# Design review: a minibinder against a DUF1033 protein

The target was a DUF1033 domain-containing protein from Planococcaceae.

Target sequence: MYEVIYMKADYEPWWMFEDWEEMIRSRQSFHTIEEARSYLEQMLGDFRNQYEHEEMRKNCFYAFWTKTETVYCDGCDDDQQIYHGVILMKDGKPHRIFEQ

Starting binder: SQQERQREKRRRKRVAKQLLAALKSPQAEPDRIRETFEAIVDLIGEMEADELVVLKAQLQQAAEEVKGQPHAKLKQDLIKEAMREADAARAAQ

Predicted structure:
């Protein structure tokens, strides 16, 4: 079971803090890696048109952001960057895009 | 830019705080403890020498704070390994 996860948080998806599942905005499941890759590439393409910046780590985590999209953090007394995170998963674990 | 470098340092400081809090949680199970350790090692790879000095002190303090907790041995072993990673990363700079 493959999944493409979209999350929105004030941290990048690769940190997977304890609350990361609470930040999920959408989850789409697929039976094959080919279907998951196709969905993922469409989403990445859309996000590249929408956001100024992108970073990828471990070929399974993607973060997109625009510098001005921030949220005030009371505990930090500072603005935090909002990240639009995309994760490719297999059987509940991060999965590299080019592995089976 | 110098402003961007300082924003990144503040950001890494916040990430470190969150990861250390997760590591010190008495409710943390072994799989989560190991995942948190791996995230700390990843963060160490991004840090500059002055940040690594601070992190090592925080790790040393965390090793004291986890005494008596469930899985304290595992936590202390991984914290010591993280401290060695911080030393190695600092020496490489």
């Amino acid at each position: 079971m493959y999944e493409v996860i979209y999350m929105k948080a004030d941290y990048e998806p690769w940190w997977m803090f304890e609350d990361w599942e609470e930040m999920i905005r959408s989850r789409q499941s697929f039976h094959t890696i080919e279907e998951a890759r196709s969905y993922l590439e469409q989403m990445l393409g859309d996000f590249r048109n929408q956001y100024e910046h992108e970073e990828m780590r471990k070929n399974c985590f993607y973060a997109f952001w625009t510098k001005t999209e921030t949220v005030y953090c009371d505990g930090c007394d500072d603005d935090q960057q909002i990240y639009h995170g995309v994760i490719l998963m297999k059987d509940g674990k991060p999965h590299r895009i080019f592995e089976q | 830019s110098q402003q961007e470098r300082q924003r990144e340092k503040r950001r890494r400081k916040r990430v470190a705080k969150q990861l250390l809090a997760a590591l010190k949680s008495p409710q943390a199970e072994p799989d989560r403890i190991r995942e948190t350790f791996e995230a700390i090692v990843d963060l160490i790879g991004e840090m500059e020498a002055d940040e690594l000095v601070v992190l090592k002190a925080q790790l040393q303090q965390a090793a004291e704070e986890v005494k008596g907790q469930p899985h304290a041995k595992l936590k202390q072993d991984l914290i010591k390994e993280a401290m060695r990673e911080a030393d190695a990363a600092r020496a490489a700079q």

All structures and binding outcomes here were predicted by computation, and none was measured.

## 1. L43M

The first mutant changed L43, on the binder's second helix, which rested against target W15. After L43M, the binder showed a loss in predicted affinity relative to the start, which remained the current lead. The mutant could not be placed reliably on the target. Branched leucine may have fitted the tryptophan ring better than flexible methionine.

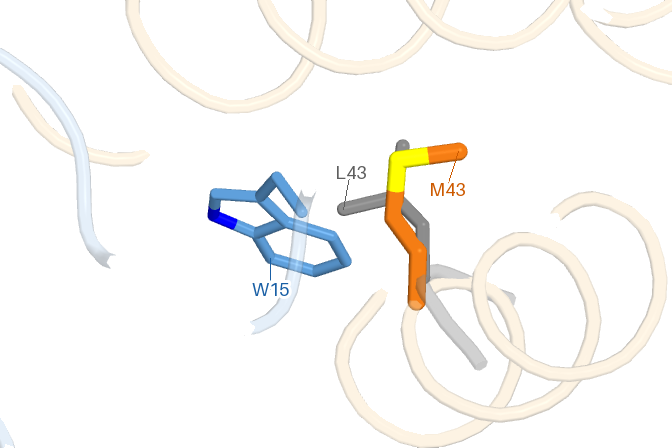
L43M beside target W15, with the old side chain in gray, the new one in orange and the target residue in blue. Here and below, any dashes link polar atoms that lie close in one sampled model; the text goes by what most predictions agree on, which may be fewer bonds.

## 2. R32N

Binder R32, also on helix 2, hydrogen-bonded to the backbone of target M16. R32N was expected to weaken binding greatly and was dropped. No dependable complex emerged, but asparagine, although a hydrogen-bond donor, was probably too short to reach that backbone.

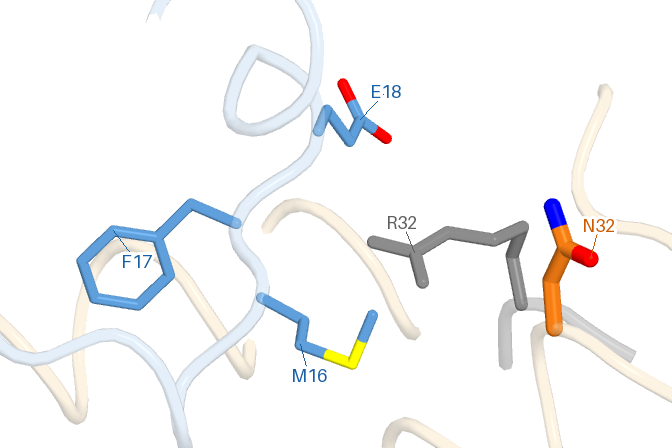
R32N with target M16, F17 and E18.

## 3. V15A

On helix 1, binder V15 nestled against target W15 and F17. The computed verdict on V15A was much worse binding, so valine stayed. The mutant's placement was uncertain. Trimming valine to a methyl group likely left a gap beside the aromatic rings.

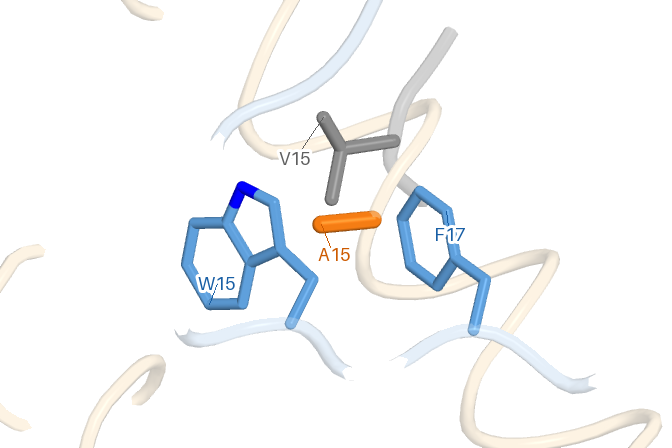
V15A with target W15 and F17.

## 4. R7D

Binder R7, early in helix 1, had no consistent partner on the target. For R7D, the predicted change in binding was a decrease, and the swap was discarded. No reliable binding geometry was found, and the contacts did not explain the loss.

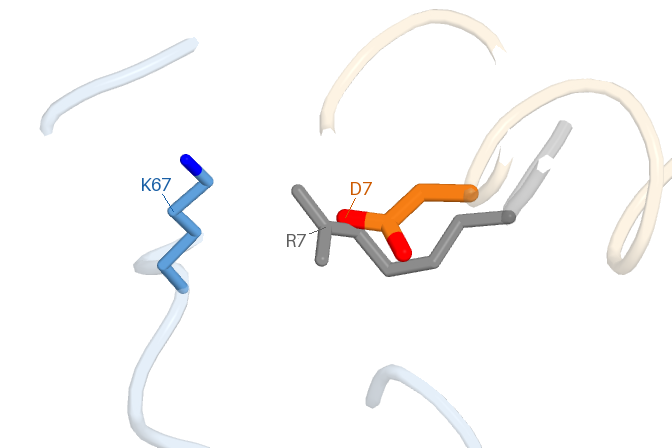
R7D with target K67.

## 5. R7A

This mutant replaced the same unpaired arginine with neutral alanine. The R7A swap seemed to hurt modelled binding, so R7 was kept. The complex was again uncertain. Since both aspartate and alanine fell short, losing arginine may have been what mattered, perhaps because its charge attracted the acidic target from a distance.

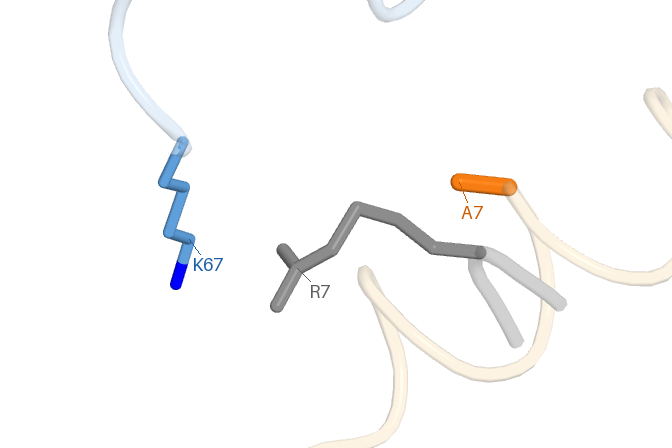
R7A with target K67.

## 6. V15L

V15L enlarged the binder side chain that lay against target W15 and F17. After this swap, predicted affinity fell far below that of the current lead, which was retained. The mutant had no trustworthy placement. With alanine also disfavored, the site appeared to need a particular size and shape as well as hydrophobicity.

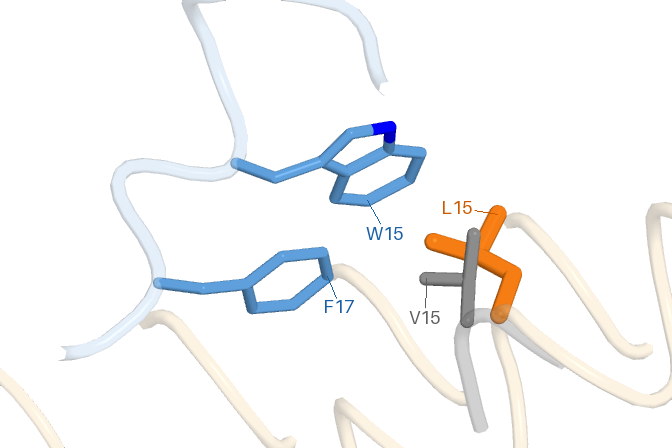
V15L with target W15 and F17.

## 7. R11H

Binder R11, on helix 1, formed a salt bridge with target E12. R11H was expected to improve binding greatly, and this mutant became the current lead.

H11 hydrogen-bonded to E12 and also lay closely against it, while binder E4 gained a salt bridge with target K67. The compact imidazole ring plausibly kept a polar link to this loop while fitting more snugly than a long, mobile arginine.

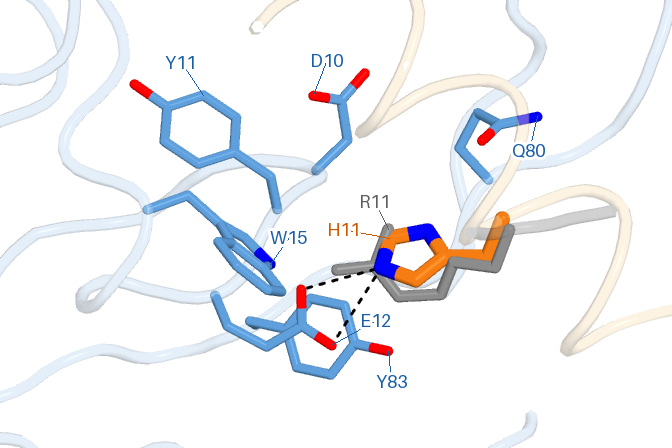
R11H with target D10, Y11, E12, W15, Q80 and Y83.

## 8. A22G

Binder A22, late in helix 1, only grazed target E18. The computed verdict on A22G was improved binding, and the current lead became R11H/A22G.

G22 likewise just brushed E18, and a salt bridge between binder R32 and target E18 was lost. These contacts did not account for the gain. Glycine usually destabilizes a helix, though near the end of this one it may have let the backbone adjust.

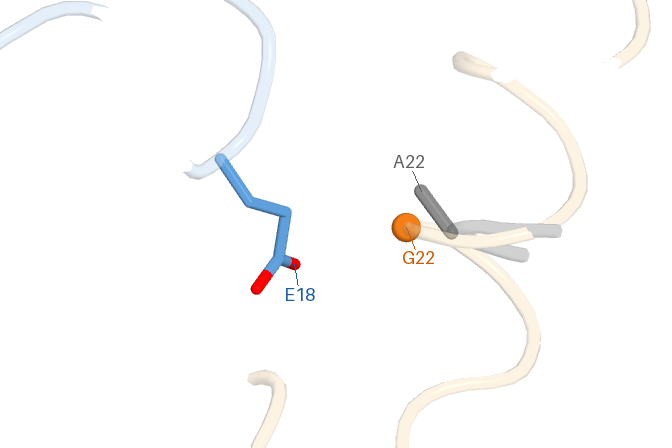
A22G with target E18.

## 9. L19V

Binder L19, on helix 1, leaned on target F17. The predicted change in binding for L19V was a large decrease, so leucine stayed.

V19 still touched F17, but binder E46 lost its contact with target W15. The shorter valine, branched closer to the backbone, probably covered the aromatic surface less well. It is also a poorer helix former than leucine.

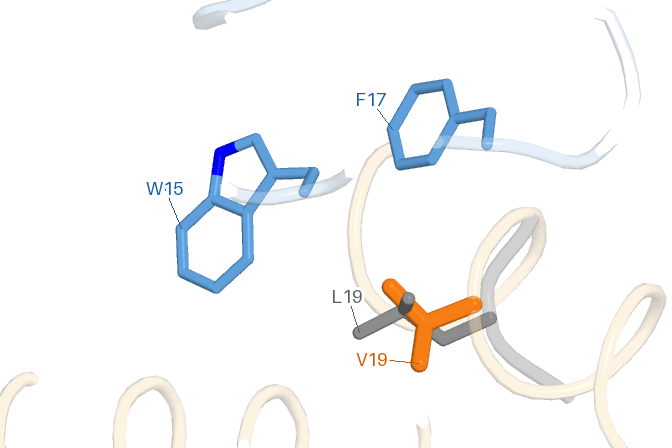
L19V with target W15 and F17.

## 10. R14E

Binder R14, on helix 1, made a salt bridge with target D10 and hydrogen-bonded to its backbone. It also lay along target Q80 and hydrogen-bonded to it. R14E seemed to hurt modelled binding severely and was rejected.

E14 held no lasting contact with the target. Glutamate cannot donate arginine's hydrogen bonds, and its negative charge was probably repelled by D10.

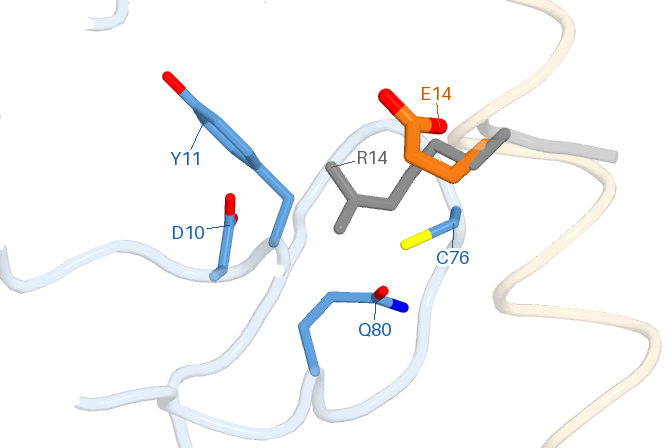
R14E with target D10, Y11, C76 and Q80.

## 11. D31N

Binder D31, on helix 2, had no stable target contact in the current lead. After D31N, the binder showed about the same predicted affinity, and the swap was not carried forward.

N31 found no partner either, which may explain why removing the charge mattered little. Binder E46 again lost contact with target W15, suggesting that this loss alone was not costly.

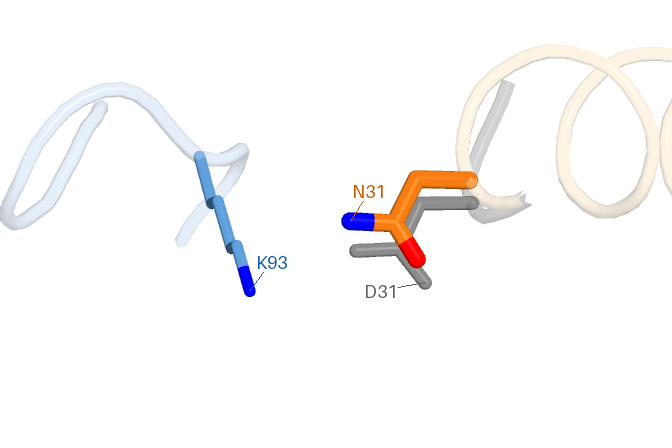
D31N with target K93.

## 12. H11W

Binder H11 sat against target E12 and hydrogen-bonded to it. H11W was expected to leave binding roughly as it was, and histidine was retained.

W11 rested on target Y11 instead. Binder E35 gained contacts with target M16 and P94 and a salt bridge with target R96. Meanwhile, binder R10 lost its salt bridge with target D78, and binder R14 lost its hydrogen bond to the target's D10 backbone and its packing against Q80. The bulky indole may have shifted the binder so that gains and losses cancelled.

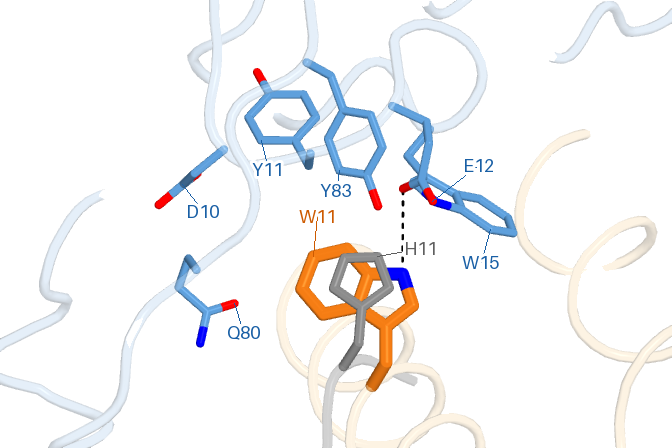
H11W with target D10, Y11, E12, W15, Q80 and Y83.

## 13. V15M

V15M put a long, flexible side chain where the binder's valine met target W15 and F17. The computed verdict was far worse binding, leaving the current lead unchanged.

M15 touched both rings and reached target Y11 as well, while binder E46 came away from W15. The added reach brought no net benefit. Together with alanine and leucine, methionine pointed to a tight space suited to valine's compact, branched shape.

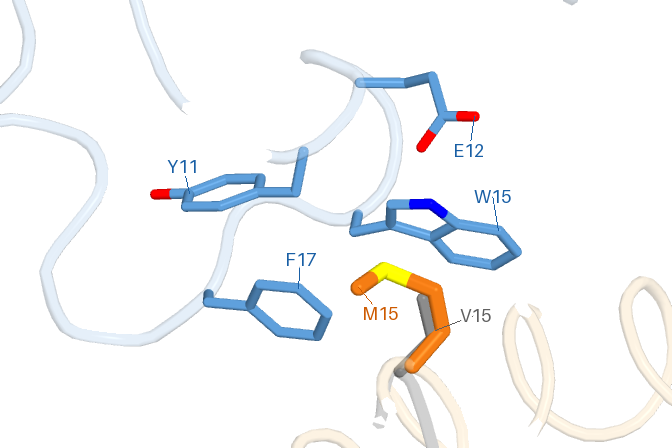
V15M with target Y11, E12, W15 and F17.

## 14. R32I

In the current lead, binder R32 still hydrogen-bonded to the backbone of target M16. For R32I, the predicted change in binding was a decrease, so arginine stayed.

I32 made no persistent target contact, and its side chain could not donate a hydrogen bond. Taken with R32N, this suggested that the position needed both reach and a donor group.

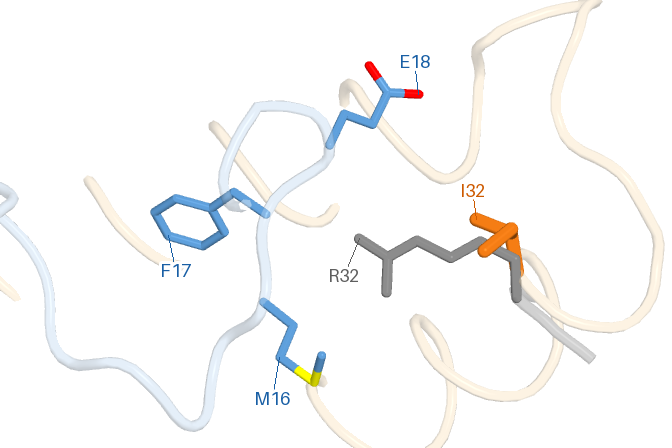
R32I with target M16, F17 and E18.

## 15. E35F

Binder E35, on helix 2, had no regular target partner in the current lead. The E35F swap seemed to help modelled binding, and the current lead became R11H/A22G/E35F.

F35 settled against target M16 and F61, although binder E46 lost its contact with target W15. The phenyl ring probably buried a hydrophobic patch that charged glutamate was ill suited to cover.

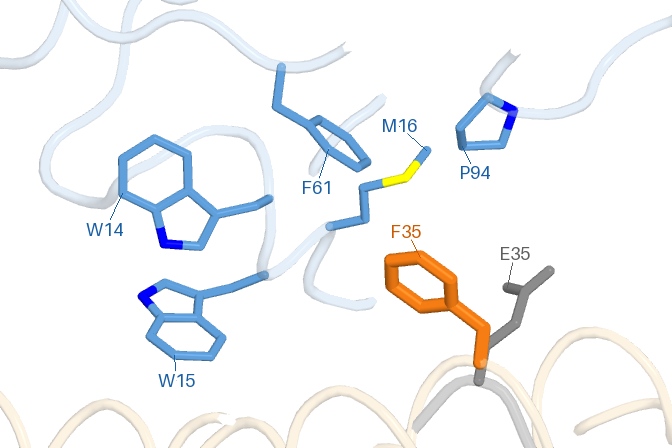
E35F with target W14, W15, M16, F61 and P94.

## 16. L19Y

In the current lead, binder L19 touched both W15 and F17 of the target. After L19Y, the binder showed a large loss in predicted affinity, and the swap was set aside.

The mutant could not be positioned with confidence. Tyrosine may have been too bulky or too polar here. With the smaller valine also disfavored, leucine appeared to match the available space.

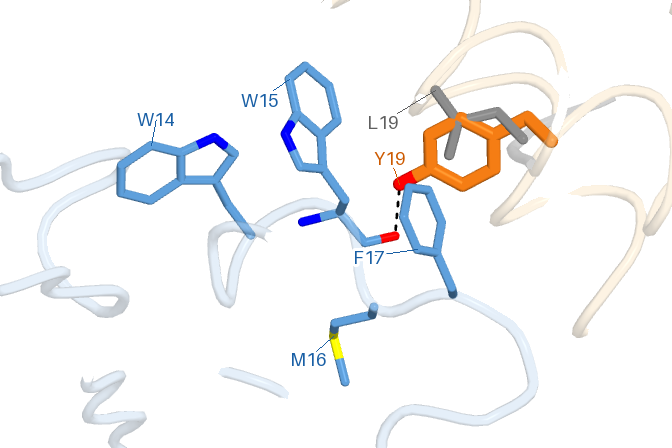
L19Y with target W14, W15, M16 and F17.

## The final design

The best design overall was R11H/A22G/E35F. It was predicted to bind far better than the start, and its interface was modelled with confidence.

Final binder: SQQERQREKRHRKRVAKQLLAGLKSPQAEPDRIRFTFEAIVDLIGEMEADELVVLKAQLQQAAEEVKGQPHAKLKQDLIKEAMREADAARAAQ

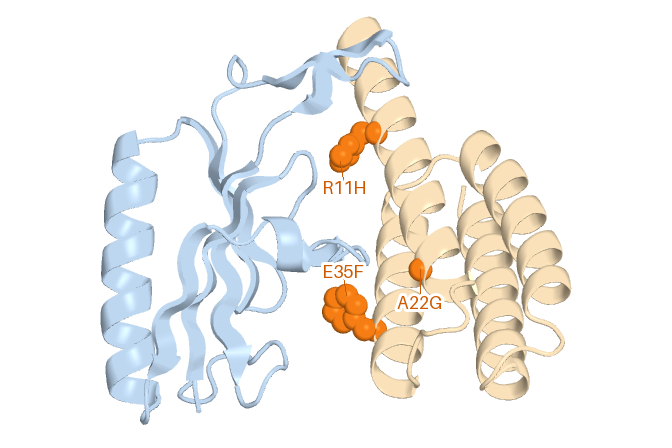
The whole final complex, with the target in pale blue, the binder in pale orange and the R11H/A22G/E35F side chains as orange spheres.

## What this target wants from a binder

The predictions favored closely fitted hydrophobic side chains around target W15, M16 and F17. On the binder, that meant valine at 15, leucine at 19 and 43, and phenylalanine at 35, which extended the coverage to target F61. Binder Q18 and A39 also touched this patch but were not varied.

Around that core, the predictions favored arginine at binder position 14 for target D10 and Q80, and at 32 for the target's M16 and F17 backbone. At 11, histidine facing target E12 did far better than arginine, and tryptophan did about as well as histidine through different contacts. Binder R7 and G22 were preferred for reasons the contacts left unclear.

In the final model, binder R10, D31, D42 and E46 formed salt bridges with target D78, K93, K58 and R57, respectively. Their individual worth remained open: only D31 was swapped, with little effect, in a design where it had no steady partner.

The swaps to avoid, by these predictions, were resizing binder V15 or L19, reversing the charge of R14, replacing R7 or R32 with shorter side chains, and putting methionine at 43.